# Tuning a helical minibinder against a DUF4252 protein

Methionine gives this site its character. Several of these flexible, oily side chains cluster on one helix of the target, a DUF4252 domain-containing protein from Flavobacteriaceae, beside strands rich in leucine, isoleucine and valine. Every structure and shift in binding described here was calculated from modelled interfaces, and none was measured.

Target sequence: MKLLTKISVTMMLIAGMISCDSGTSLQEYYVQSQERSDFLSLDIPASILKIEEVELSPEQREAYESVHKLNILAYKTNPDNTVDFEAEKSKVYDILSGTDYQELMRINANGNSGVVKYIGSDDAVDEVIIFGSNDTLGFALVRVLGDDMKPANMMKLMEVVQKGNINGEGLGQLKNFFDKN

Starting binder: SDPSAKKALLAIVILVIALIYILFFGDPSPAVEKAFDKIFGNDDDDPEEIFEEFLDELEEERKKKAKKKQ

Folding the sequences together gives this model.
């Protein structure tokens, strides 16, 4: 009896330590919000852009491979959901106030407000976050998910994008997907 | 913080917004090319000013497309 009680208490303590979650992460918020019909969510893997026919330098290939996917979470406001909209907007700002999120710039133009943040260091970025809101349209939370994204190599990759060398077939496939209701 | 790194991160942000624009409007935005020209140019432009101008041009394009659909 006494031994069994000690084993049970020990197991409960171990389970408590495994479940130690100190707060809501941005990923956790995204996953929870996907379950609600009020939200539109998109997961776009970097591979859909297929750059196989484009000649990439080693730095450009490293930059491309460092990007994994794009998460988009959108909430459309209307007269019936204004209170919920403000609550969800506040939740996102509270999450983004965490010390892991380094601010790149703030958005405040033409009735739009928001913030751009990143996780990681100036030369090895793991995540870029774009959060924007408009009181009449709603908000969008956009996350660029990667692994050691190097800004210098990203600049070199963006030269290919600027020249329009990114696979137009990939963009066309994306457009066709959204054109189908 | 390093202005070169800030411009590089800004380029990533502009690319993401350009992709979102294509997803919702079906056409590439000419504002993206202008923003990249300033990023890659020899100008001493402030990255925040480049981004603000980019957003302003995107908003004007959105308004034009909204009027066309009427």

The 70-residue binder had three helices. The first lay along the hydrophobic site, the second met the target's methionine-rich helix, and the third covered the strand bearing target Met105 and Ile107. Each step altered the incumbent, the best design up to then.

## Step 1: p.Lys69Glu

The predicted effect of p.Lys69Glu was neutral, and the incumbent stayed. Neither side chain made lasting contact with the target from the end of helix 3, which probably explains why reversing the charge mattered so little.

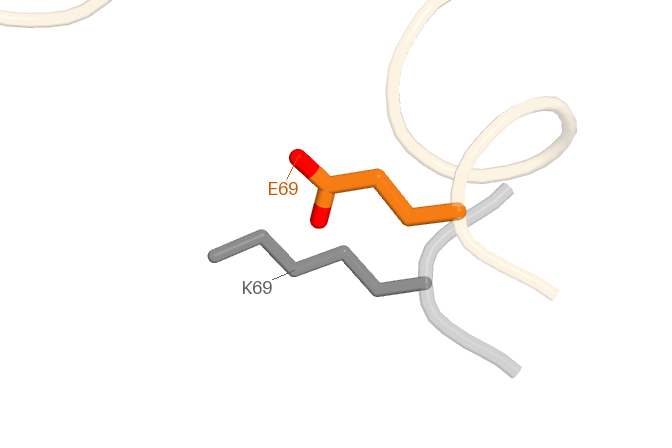
The p.Lys69Glu change, old side chain in gray and new in orange, with no target residue (blue in the close-ups) near enough to draw. The close-ups each come from a single predicted structure, whose polar contacts are dashed; the text counts only contacts that most of the models share.

## Step 2: p.Lys6Ser, p.Asp37Arg and p.Leu55His

Together, p.Lys6Ser, p.Asp37Arg and p.Leu55His ranked worse and were dropped. Binder Lys6 had rested on target Leu104, Asp37 had hydrogen-bonded to target Gln162, and Leu55 had covered target Ile107. The variant could not be placed reliably, and with all three helices altered, no single change could be blamed.

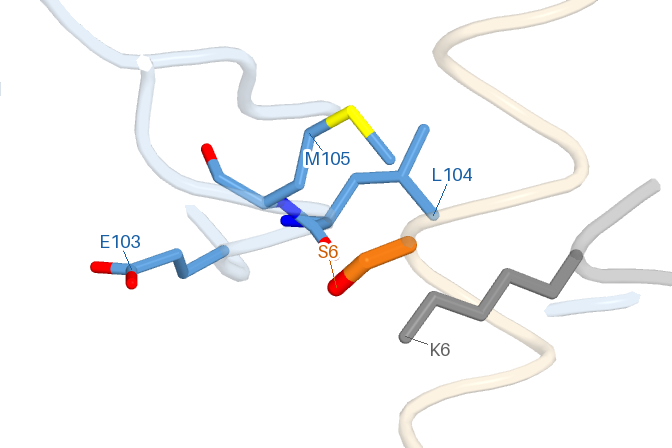
The p.Lys6Ser change, overlaid on the earlier pose, near target Glu103, Leu104 and Met105.

## Step 3: p.Ile39Leu

With p.Ile39Leu, the ranking held about level, leaving the incumbent in place. This helix 2 position lost touch with target Met155. Binder Ser1 gained a hydrogen bond to target Asp122 and binder Leu10 reached target Leu104, perhaps offsetting the loss.

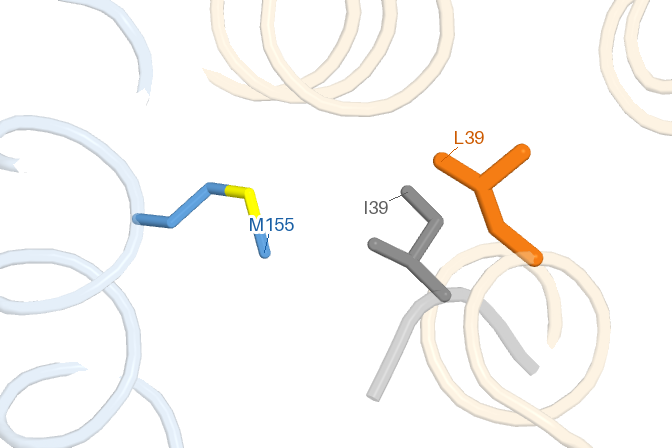
The p.Ile39Leu change beside target Met155.

## Step 4: p.Pro3Ala, p.Ile12Phe and p.Phe25Tyr

The combination of p.Pro3Ala, p.Ile12Phe and p.Phe25Tyr ranked better and became the incumbent. In helix 1, Ile12 had reached only target Met154, whereas Phe12 also met Val67, Val128, Val144 and Met158. Binder positions 3 and 25 had no persistent contacts before or after. A ring filling a hydrophobic pocket was a plausible explanation, although this step could not separate the changes.

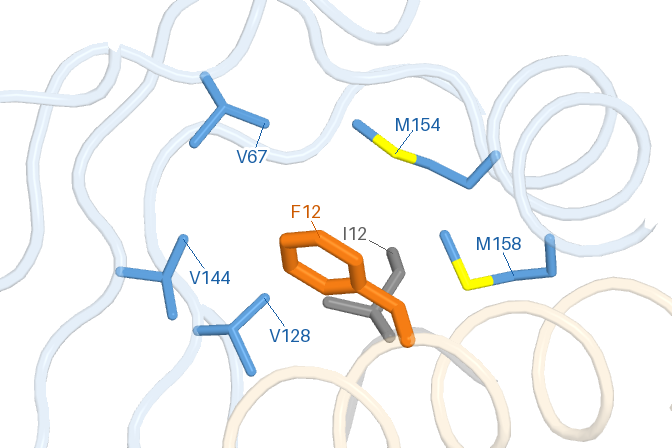
The p.Ile12Phe change among target Val67, Val128, Val144, Met154 and Met158.

## Step 5: p.Leu10Met, p.Phe12Ile and p.Ile20Thr

The predicted effect of p.Leu10Met, p.Phe12Ile and p.Ile20Thr was strongly negative, so none was kept. Besides Phe12 in its pocket, the incumbent had Leu10 against target Leu104 and Ile20 against target Ile72 and Val142. The variant had no dependable pose. Removing the ring and bringing a hydroxyl to an oily surface could each have contributed.

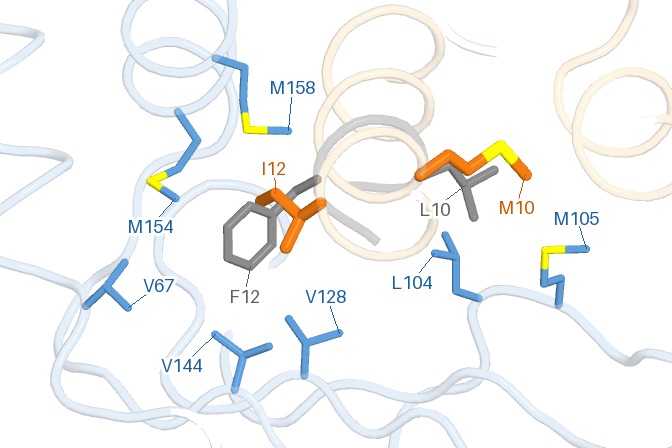
The p.Phe12Ile and p.Leu10Met changes with target Val67, Leu104, Met105, Val128, Val144, Met154 and Met158.

## Step 6: p.Phe36Lys

The change p.Phe36Lys was expected to hurt and was discarded. From helix 2, Phe36 had touched target Met158 and Gln162, but lysine kept only Met158. Several helix 1 contacts also shifted. A slender, charged chain probably covered this patch less well than a flat ring.

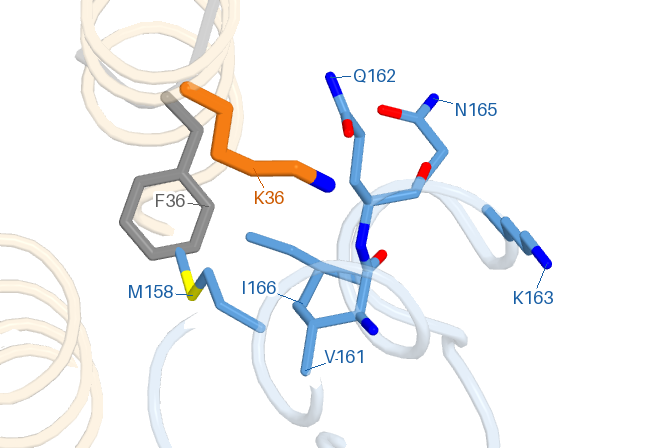
The p.Phe36Lys change near target Met158, Val161 and Gln162.

## Step 7: p.Val16Met

A variant carrying p.Val16Met ranked worse and was set aside. Val16, midway along helix 1, had nestled against target Leu70, Ile130 and Val144. With methionine, the binder's placement became uncertain. Both residues are hydrophobic, so the likelier problem was fitting a longer chain against the strands.

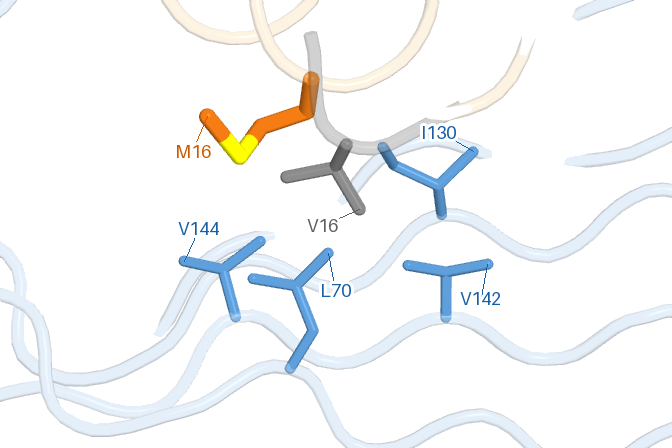
The p.Val16Met change facing target Leu70, Ile130, Val142 and Val144.

## Step 8: p.Phe12Ala

On its own, p.Phe12Ala was expected to hurt badly, and the incumbent stood. No trustworthy pose emerged. A methyl group could hardly span the target pocket from Val67 to Met158 as the ring had, and this isolated change suggested that the incumbent depended on bulk at position 12.

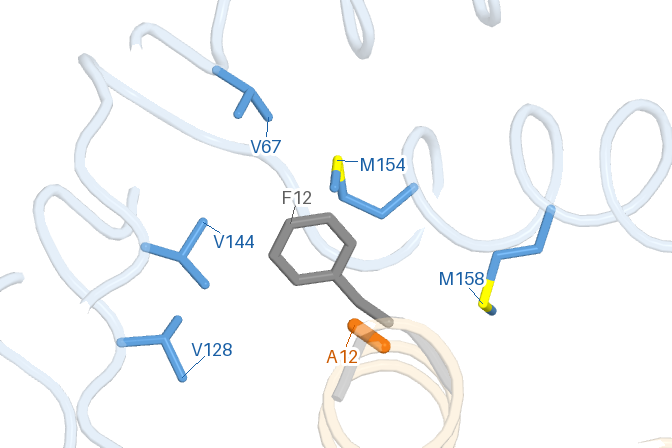
The p.Phe12Ala change amid target Val67, Val128, Val144, Met154 and Met158.

## Step 9: p.Phe51Tyr

For p.Phe51Tyr, the predicted effect was negative, so phenylalanine stayed. Its ring had extended from helix 3 onto target Met105, Ile107 and Val116, while the tyrosine variant's pose was unresolved. The added hydroxyl may have lacked room or a polar partner.

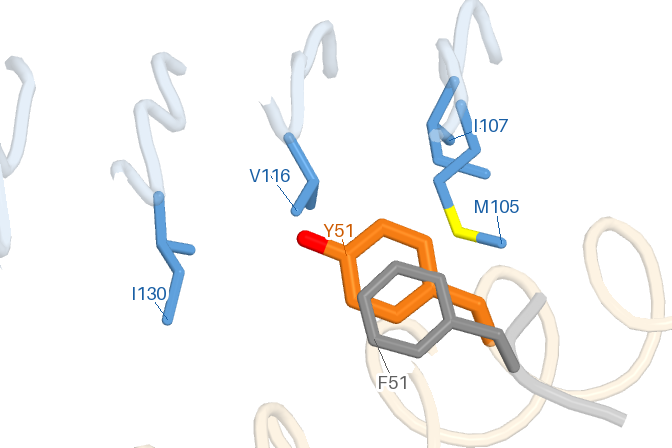
The p.Phe51Tyr change by target Met105, Ile107, Val116 and Ile130.

## Step 10: p.Ser1Tyr

Introducing p.Ser1Tyr gave a design that ranked worse and was not kept. Ser1, at the binder's tip, had held no stable contact in the incumbent, and the variant could not be positioned with confidence. The contacts did not explain this result.

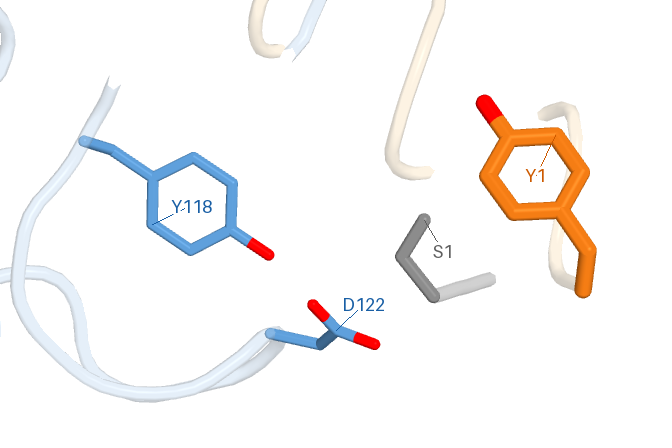
The p.Ser1Tyr change, overlaid on the earlier pose, near target Tyr118 and Asp122.

## Step 11: p.Asp56Leu

The change p.Asp56Leu was expected neither to help nor to hurt, and was not adopted. Asp56 in helix 3 had no regular partner in this incumbent, and leucine only grazed target Asn110, a polar residue with little to offer it. Binder Leu19 also lost target Leu171.

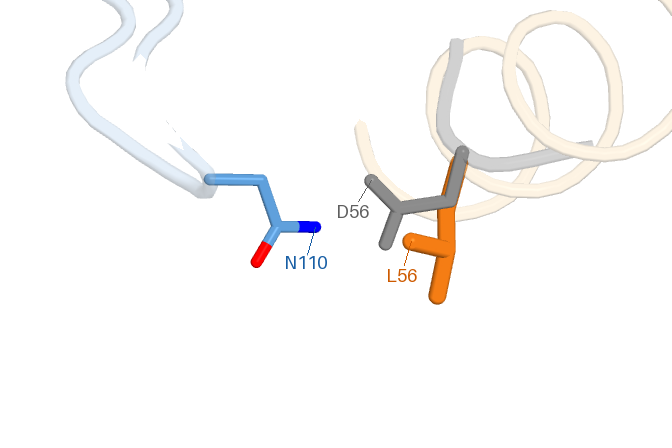
The p.Asp56Leu change next to target Asn110.

## Step 12: p.Ala8Gln

The predicted effect of p.Ala8Gln was positive, making this the new incumbent. Ala8 in helix 1 had touched target Pro151 and Met155, while glutamine lay against Pro151 and Ala152. Binder Ala11 and Leu15 picked up Met155, and binder Lys6 reached target Asp122, though some contacts were lost, including binder Phe12 with target Val128. The benefit may have come from a small resettling of the helix.

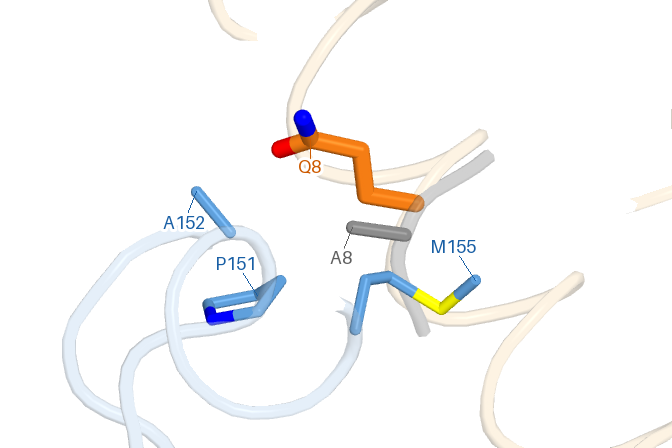
The p.Ala8Gln change beside target Pro151, Ala152 and Met155.

## Step 13: p.Leu15Phe

With p.Leu15Phe, the design ranked far worse and was rejected. Leu15 in helix 1 had sat against target Met155 and Met158. The ring kept Met158 and reached Leu49 and Val161, but left Met155. Binder Ala11 lost Met155 too, and binder Phe51 lost target Val116, suggesting that the extra bulk disturbed the wider fit.

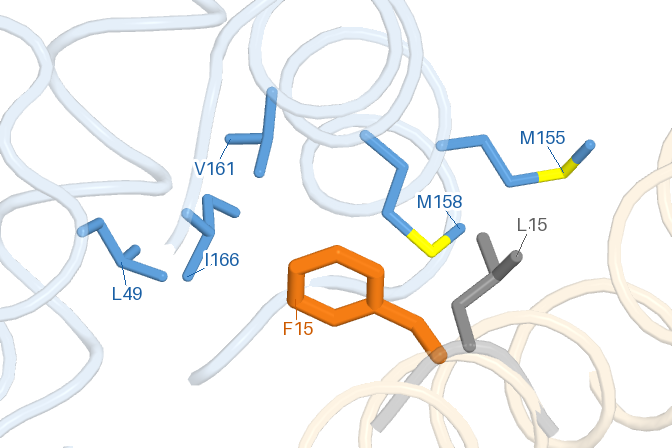
The p.Leu15Phe change among target Leu49, Met155, Met158, Val161 and Ile166.

## Step 14: p.Leu19Ile, p.Leu55Val and p.Glu59Tyr

Combining p.Leu19Ile, p.Leu55Val and p.Glu59Tyr was expected to hurt greatly, and all were dropped. In helix 1, position 19 kept target Val161 but lost Met158. In helix 3, Val55 retained target Ile107, and Tyr59 met target Asn110 where glutamate had brushed Asn112. Binder Phe12 and Leu15 lost target Met158 and Met155, respectively. Poorer methionine coverage was a possible cause, though no one change could be singled out.

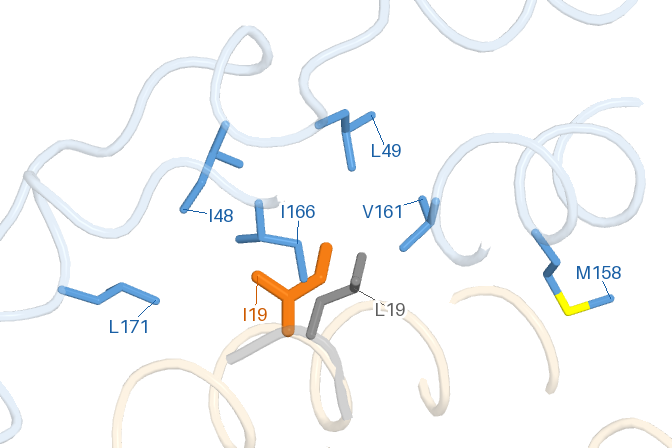
The p.Leu19Ile change near target Leu49, Met158, Val161, Ile166 and Leu171.

## Step 15: p.Leu23Gln

The predicted effect of p.Leu23Gln was large and negative, so leucine remained. Late in helix 1, it had leaned on target Leu174, whereas glutamine turned to Gly168 and Leu171. Binder Ile17, Ile20 and Phe40 each lost a hydrophobic partner. Burying an amide among leucines was probably costly.

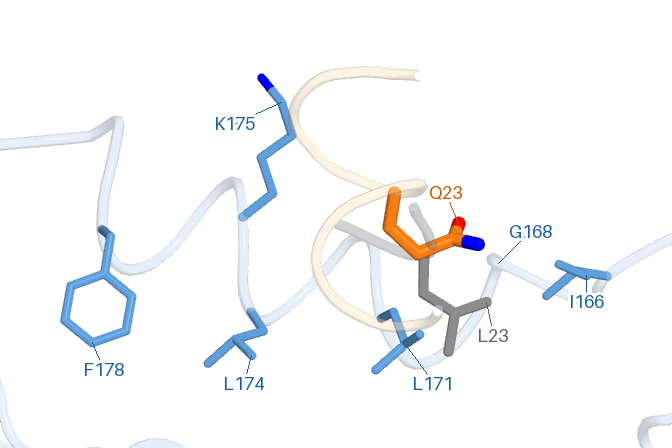
The p.Leu23Gln change near target Gly168, Leu171 and Leu174.

## Step 16: p.Phe51Tyr

Tried on the Gln8 incumbent, p.Phe51Tyr ranked far worse and was discarded. Tyrosine kept target Met105 and Ile107 but lost Val116, and binder Glu52 slipped off Met105. As in step 9, the nonpolar patch seemed to accommodate a hydroxyl poorly.

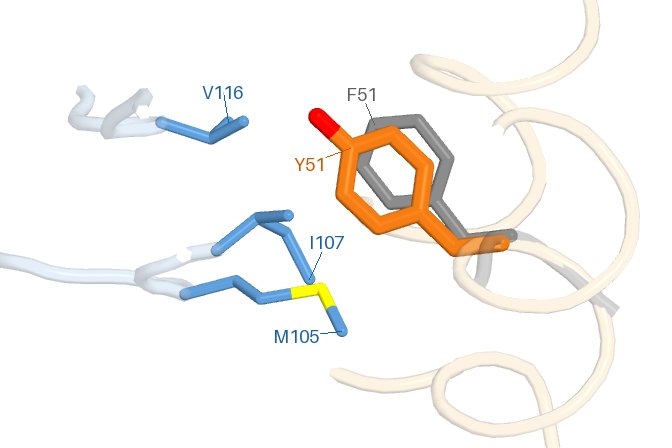
The p.Phe51Tyr change against target Met105, Ile107 and Val116.

## Step 17: p.Leu15Tyr, p.Glu48Ile and p.Arg62Glu

The trio p.Leu15Tyr, p.Glu48Ile and p.Arg62Glu was expected to hurt severely and went no further. Tyr15 touched target Met158, Val161 and Gln162, hydrogen-bonding to the Gln162 backbone, but abandoned Met155. In helix 3, positions 48 and 62 now only skimmed their target partners, Met105 and Leu137. The loss of Met155 echoed step 13, although any of the changes could have contributed.

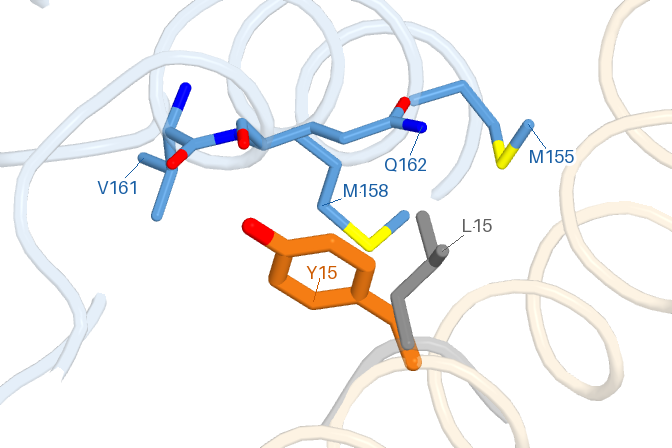
The p.Leu15Tyr change beside target Met155, Met158, Val161 and Gln162.

## Step 18: p.Phe24Met

The change p.Phe24Met was expected to help and was carried forward. Near the end of helix 1, Phe24 had contacted target Leu42 and Phe178, while methionine lay against Leu174 and Lys175. Binder Ile20, Ile22 and Leu23 gained target Leu171, Ile166 and Ile48, respectively. A flexible chain may have let the helix settle more snugly against this target loop and its neighbors.

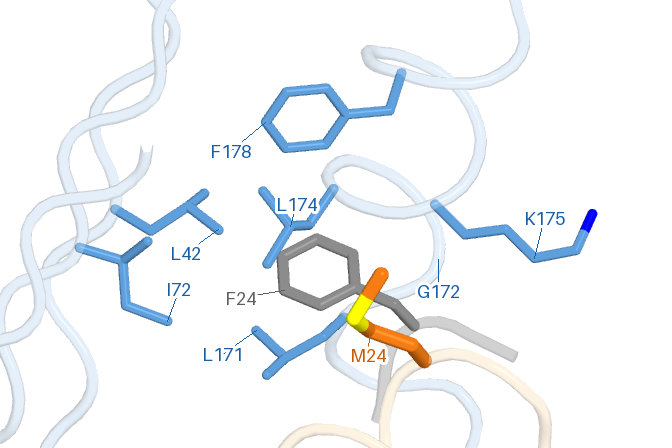
The p.Phe24Met change among target Leu42, Leu171, Leu174, Lys175 and Phe178.

## The resulting design

The best design carried p.Pro3Ala, p.Ala8Gln, p.Ile12Phe, p.Phe24Met and p.Phe25Tyr. It ranked far better than the start, with a confidently predicted interface.

Final binder: SDASAKKQLLAFVILVIALIYILMYGDPSPAVEKAFDKIFGNDDDDPEEIFEEFLDELEEERKKKAKKKQ

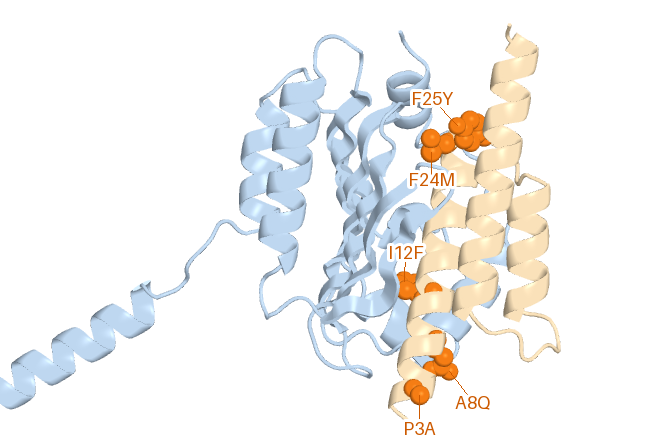
The final complex, target in pale blue and binder in pale orange, with side chains that differ from the start as orange spheres.

## What this target wants

The predictions favored a hydrophobic first helix with closely fitted side chains. Binder position 12 wanted a large residue, phenylalanine, toward target Val144, Met154 and Met158. Its neighbors did better staying smaller, with Leu15 on target Met155 and Met158, and Val16 against the strands. Binder Leu9, Val13 and Ile20 extended that oily face. Toward the helix ends, the models preferred Gln8 beside target Pro151 and Ala152, and Leu23 and Met24 around target Leu171 and Leu174.

The other helices contributed rings, with Phe36 and Phe40 on the target's methionine-rich helix and Phe51 over target Met105, Ile107 and Val116.

The predictions argued against alanine at binder position 12, aromatic bulk at 15, a longer chain at 16, polar or charged replacements at 23, 36 and 51, and, for unclear reasons, tyrosine at 1. A new contact was no guarantee of a predicted gain, especially when the packing around it suffered.